The target is D,D-heptose 1,7-bisphosphate phosphatase.

Target sequence: MKFLILDRDGVINQDSPDFVKKPDEWIALPGALEAIARLNRAGWRVVVATNQSGLGRCLFDTSALNAIHTKFRAELTRAGGNVEGIFICPHAPDEQCDCRKPLPGMFLDIGRRFDIDLTQVHAVGDSARDLIAARAAGCKTWLVLTGNGAKTLAAGDLPEGTRVCADLSAVADELIPPSNKAQQG

Starting binder: MKSYLERLIEKLEEDGEEEAAEILKDALRRGERYTFIFFKSPDGKSEVISIRAGDEEAEFELR

A model of the two together, with the target as the first chain:
Amino acid sequence: MKFLILDRDGVINQDSPDFVKKPDEWIALPGALEAIARLNRAGWRVVVATNQSGLGRCLFDTSALNAIHTKFRAELTRAGGNVEGIFICPHAPDEQCDCRKPLPGMFLDIGRRFDIDLTQVHAVGDSARDLIAARAAGCKTWLVLTGNGAKTLAAGDLPEGTRVCADLSAVADELIPPSNKAQQG
Amino acid sequence: MKSYLERLIEKLEEDGEEEAAEILKDALRRGERYTFIFFKSPDGKSEVISIRAGDEEAEFELR
């Protein structure tokens, strides 16, 4: 099965301590959109799972988030890529829910909506909560060193078997069987 | 001061999205969680949001 679940902030776009609240604040990381496009061409289906507590904190609304995602999709389309859905947990940290990472609710929802075996799914994040949520849902986990990833790696305690890559482009290099491996013979 | 959920319900009612508004009102009354999904419509022409609470779901297009 070729199915990949991505965190948004710190994996696809630059992370912000002040939240990404409008399109001008959403900035793709170098190579990230092209990596999604490469994965798509290799037959990978890609979805996004993201905590967006700015909604529950009333820092922005669904119209603003839609405008951000419109920019994201437009830039991704220009790079030749696509994502099949963007799953959102809207809750503030102090709200009780089962979808805010590190809880696995969004991953379980993805499994049901796409009718897929999550144990065959890969998940990419830059923080411990991404990896914990994905592993609790049964996914194979990847840490990227963009965003908070270097801090996450340094803190240790990654779920067993988590693979570490510099960025999403490097994850794509690992997932796409390279004709280039024959060159090192 | 209105919560984000209460504000969203009001916006959906103003936009004529009565089914989505009712699902969220029921969730608010019962203290149930809700989630969003942003995706393309099956024909690829529209951006759609799906709001889910409990066993109920409604889809609508954002304007």

Every structure and every effect on binding described here is computed rather than measured.

Trial 1 makes F39->D + L62->A in the binder. F39, on the first strand, only grazes target R73, E84, G85 and R113, while loop residue L62 rests against target N66. The prediction flags a possible affinity loss. No reliable bound pose emerges, so the cause is unclear, and the starting binder remains the working design.

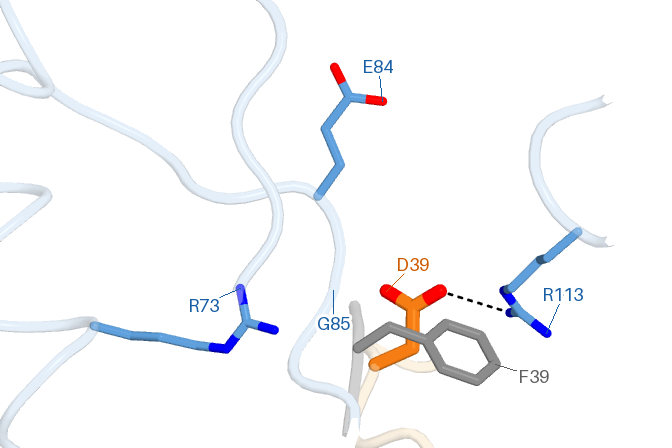
F39->D near target R73, E84, G85 and R113, with the old side chain gray, the new one orange and target residues blue. Each close-up shows one of several predicted models, with close polar atoms joined by dashes; only those that persist from model to model count as bonds in the text.

Trial 2 makes Y4->E + K40->P. Helix residue Y4 lies against target L55 and T62, and K40, on the first strand, against target R73. This variant is predicted to bind far better and becomes the working design. E4 touches target L55 and D61 and hydrogen-bonds to T62's side chain and backbone, while P40 still meets R73. Glutamate may suit the exposed backbone where this target helix begins, though either substitution could be responsible.

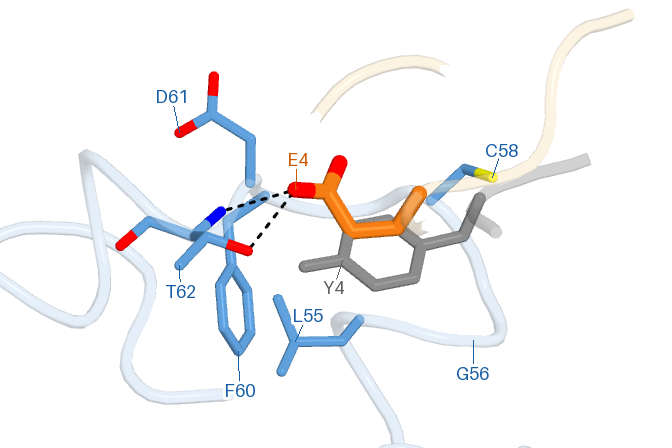
Y4->E beside target L55, D61 and T62.

Trial 3 makes I37->Y + R52->Y. First-strand I37 contacts target F87 and R113. Second-strand R52 forms a salt bridge with target D109 but sits near the like charges of R112 and R113. The modelled hold on the target is much looser. Without a dependable pose, neither tyrosine can be singled out.

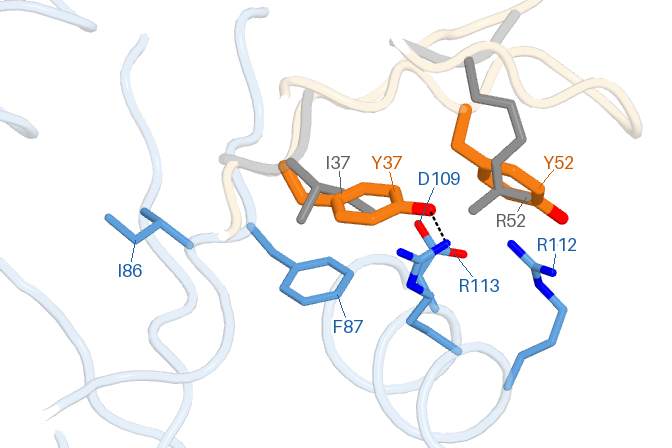
I37->Y + R52->Y near target F87, D109, R112 and R113.

Trial 4 pairs F36->L with R52->Y, again replacing the arginine beside target D109. First-strand F36 touches target L55, T62, L65 and I88, sharing a backbone hydrogen bond with I88. Predicted binding is higher, and both substitutions join the working design. L36 keeps only the I88 interactions. Y52 hydrogen-bonds to target D109 and lies against it and R113, plausibly retaining a polar link without the charge repulsion. Neither substitution is tested alone, but Y52's tolerance here casts suspicion on Y37 in trial 3.

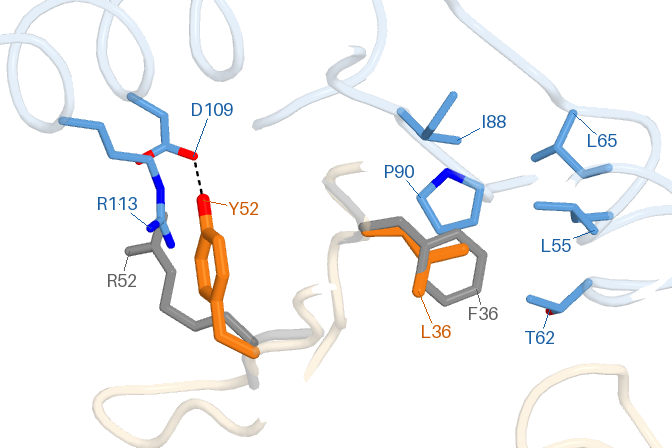
F36->L + R52->Y with target L55, I88, D109 and R113.

Trial 5 makes I37->Y + L62->Y. I37 sits against target F87 and R113, and binder L62 now against target T62 and S63. The computed binding outlook is strongly negative. Y37 exchanges the R113 contact for a hydrogen bond to target D109, and Y62 also reaches N66. Binder F38 loses contact with target I86, hinting that added bulk unsettles the first strand.

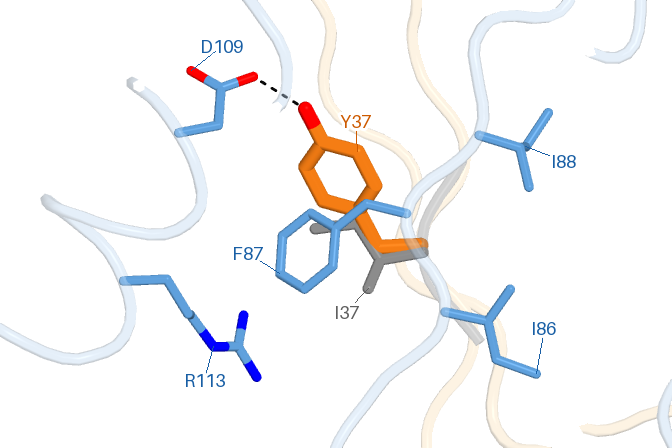
I37->Y among target F87, D109 and R113.

Trial 6 combines R33->S with L62->Y, the latter again beside target T62 and S63. Loop residue R33 touches target H91, Q96 and C97, forms a salt bridge with E95 and hydrogen-bonds to Q96's backbone. Predicted affinity goes down. S33 keeps only H91 and C97, while Y62 adds N66 and a hydrogen bond to S63's backbone. Serine probably lacks the reach and charge this target loop favors, although Y62 may contribute.

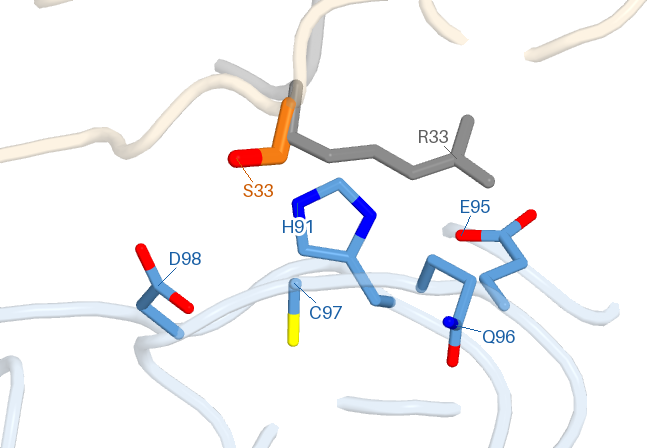
R33->S beside target H91, E95, Q96 and C97.

Trial 7 makes E47->T + L62->Y. Second-strand E47 touches target H69 and forms a salt bridge with R73, while L62 meets target T62 and S63. The model flags a possible large affinity loss. T47 hydrogen-bonds to target N66 and R73, and Y62 repeats its trial 6 contacts, but binder F38 loses H69 and I86. A neutral hydrogen bond may be a poor replacement for the charge pair.

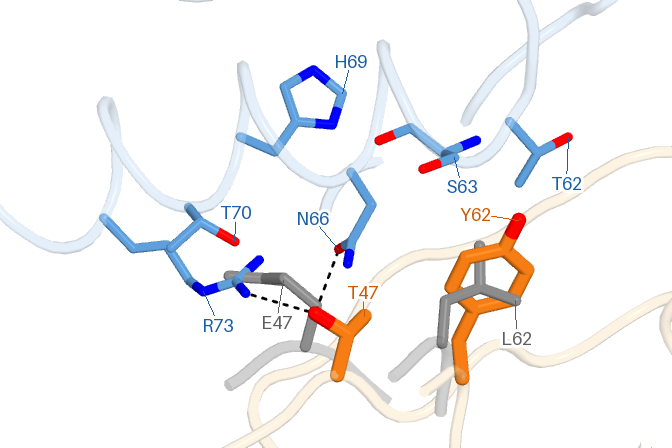
E47->T + L62->Y near target T62, S63, N66 and R73.

Trial 8 makes R33->S + I37->Y, changing the arginine linked to target E95 and Q96 and the isoleucine against F87 and R113. Relative to the working design, it is expected to bind worse. S33 drops both polar links, and Y37 again bonds to target D109 while binder F38 loses I86. The contacts do not explain why this setback is milder than trial 5's.

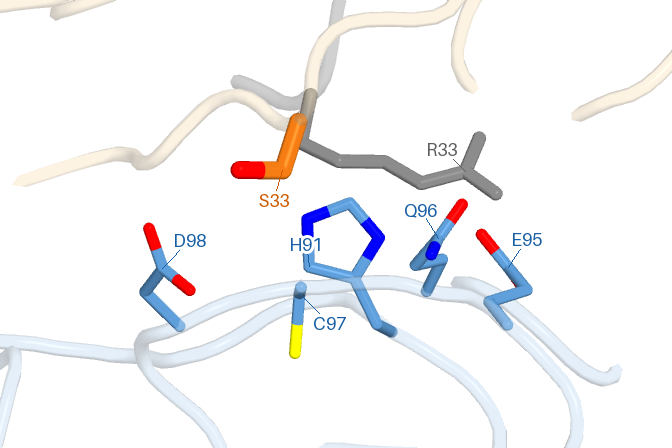
R33->S with target H91, E95, Q96 and C97.

Trial 9 makes I37->Y + E57->V. Both original residues meet target R113, I37 through nonpolar contact and third-strand E57 through a salt bridge. The predicted grip is far looser, and no trustworthy pose is found. Valine cannot pair with a charge, and Y37 has now fared poorly with four different partners, suggesting that it fits badly.

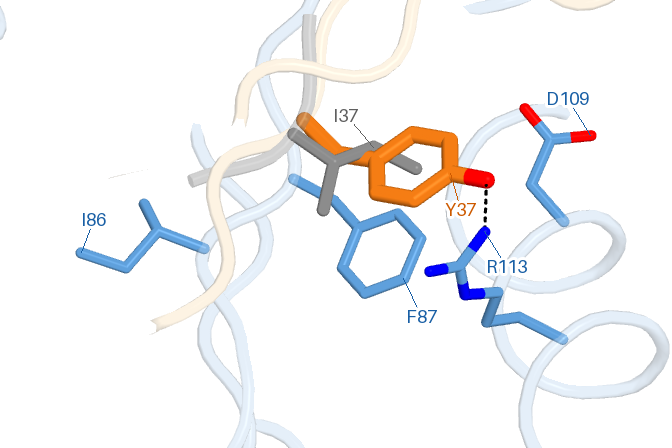
I37->Y near target F87, D109 and R113.

Trial 10 makes F38->L + E47->D. First-strand F38 nestles among target L65, N66, H69, I86 and I88, with a backbone hydrogen bond to I86. E47 pairs with target R73. Computed binding is much lower. The pose is too uncertain to read, but both replacements are smaller, so shape and reach may matter even when chemical character is preserved.

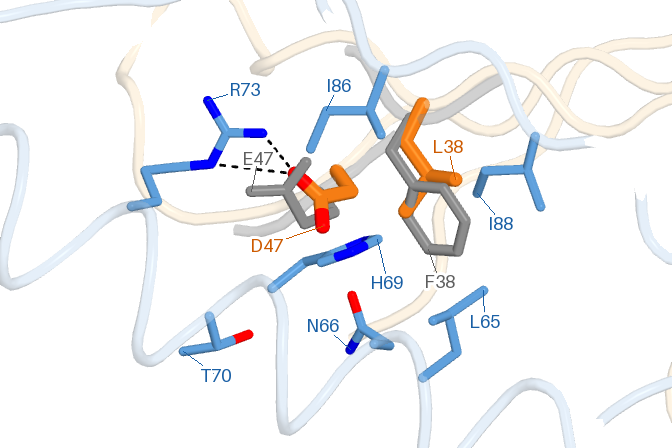
F38->L + E47->D near target L65, H69, R73 and I86.

Trial 11 makes P40->W + E47->S. Both original residues contact target R73, and E47 also touches H69. The modelled outlook for binding is very unfavorable. W40 spreads across target F72, R73, V83 and I86, while S47 hydrogen-bonds to N66. The broader surface may not repay the missing salt bridge, or the tryptophan may itself crowd the site.

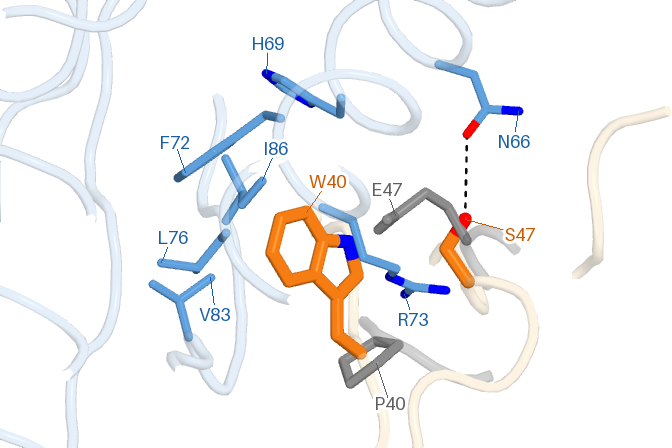
P40->W + E47->S among target N66, F72, R73 and V83.

Trial 12 makes E4->S + F38->Y. E4 hydrogen-bonds to target T62, and F38 occupies the patch around target L65 and I86. Predicted affinity falls sharply. S4 touches only target L55, whereas Y38 retains the ring's contacts and adds a hydrogen bond to N66. Losing the T62 bonds is a plausible cause, as is placing a hydroxyl in a largely nonpolar spot.

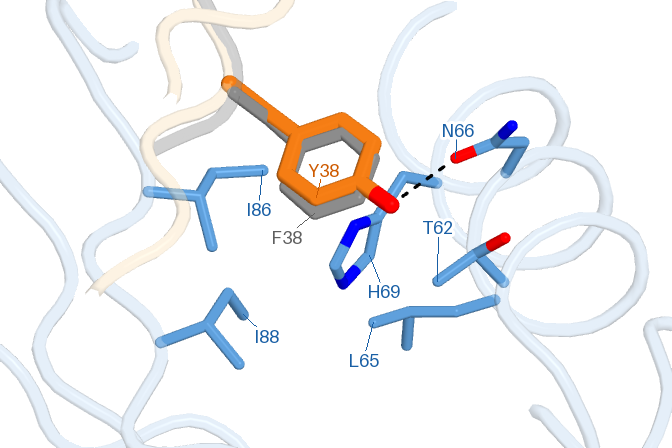
F38->Y among target L65, N66, H69, I86 and I88.

Trial 13 makes K2->M + E47->A. K2, near the binder's N-terminus, merely brushes target C58, while E47 engages target H69 and R73. The calculation flags a possible steep drop in affinity. M2 stays peripheral, and A47 hardly reaches target N66 or R73. The lost salt bridge is the likelier cause, though binder F38 and I49 also shed contacts.

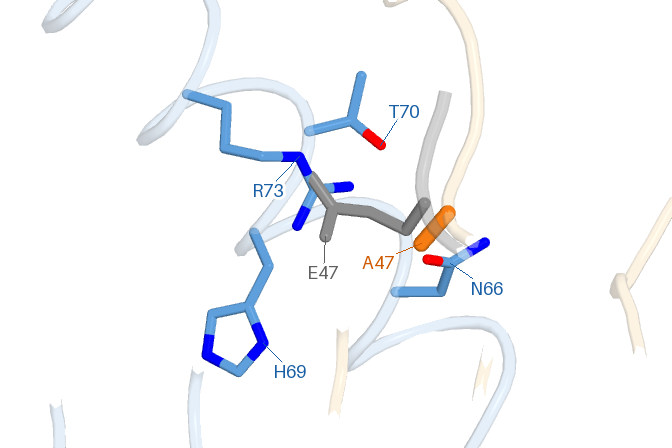
E47->A near target N66, H69 and R73.

Trial 14 makes R7->Y + F38->Y. Helix residue R7 skims target C58, F60 and D61, and F38 sits among target L65, I86 and I88. This variant is predicted to bind much worse. The binder adopts a different pose, with Y38 against target F87 and R113 and Y7 making no lasting contact. Together with trial 12, this suggests the hydroxyl is unwelcome, although neither trial isolates it.

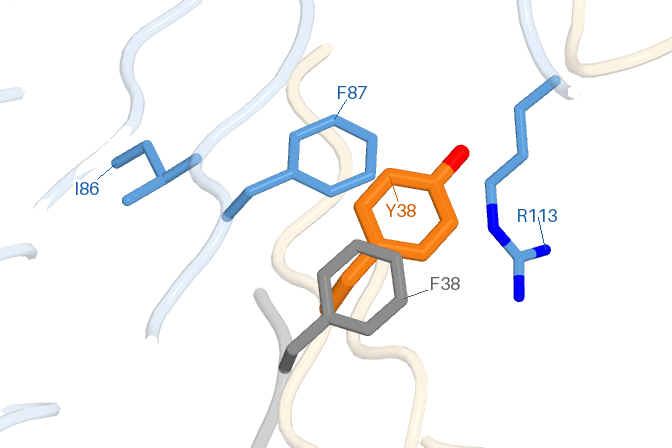
F38->Y with target I86, F87 and R113, the old binder laid onto the new pose.

Trial 15 makes K2->V + E4->N. K2 grazes target C58, while E4 touches target L55 and D61 and bonds to T62. The computed hold is looser. V2 makes no consistent contact, and N4 hydrogen-bonds to the backbone of target L55 and F60 instead of T62. As with serine, a shorter, neutral side chain seems less suited here.

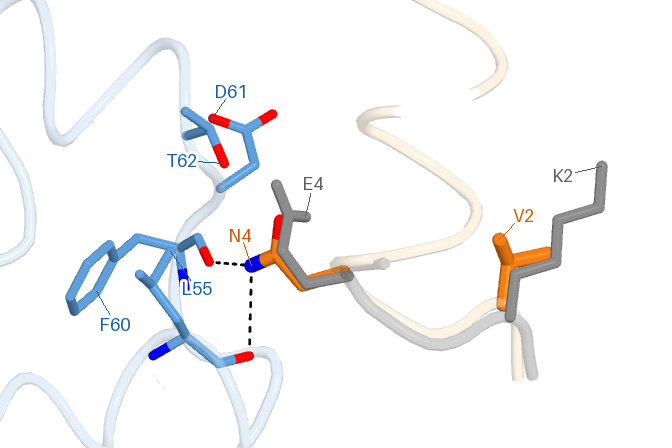
K2->V + E4->N beside target L55, F60, D61 and T62.

The best design overall comes from trial 4 and carries Y4->E + F36->L + K40->P + R52->Y. It has a confidently modelled interface and is predicted to bind far better than the starting binder.

Final binder: MKSELERLIEKLEEDGEEEAAEILKDALRRGERYTLIFFPSPDGKSEVISIYAGDEEAEFELR

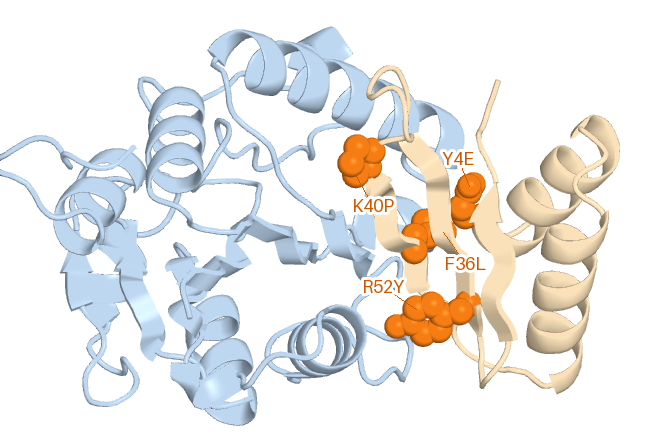
The whole final complex, with the target pale blue, the binder pale orange and side chains that differ from the start as orange spheres.

For this target, the predictions favor a binder strand whose backbone pairs with target I86 and I88 through positions 38 and 36. Leucine suffices at 36, compact isoleucine suits 37 against target F87, and phenylalanine suits the largely nonpolar patch at 38. Proline is accommodated at 40.

Around that strand, the favored side chains are long and polar: binder E4 bonding to target T62, R33 reaching target E95 and Q96, E47 pairing with target R73, and E57 with target R113. Neutral Y52 appears to suit the mixed charges of target D109 and R113.

Since substitutions came in pairs, individual effects remain inferences. Still, the predictions argue against tyrosine at binder positions 37, 38 and 62, and against shortening E4, R33 or E47, even when the replacement offers a new hydrogen bond.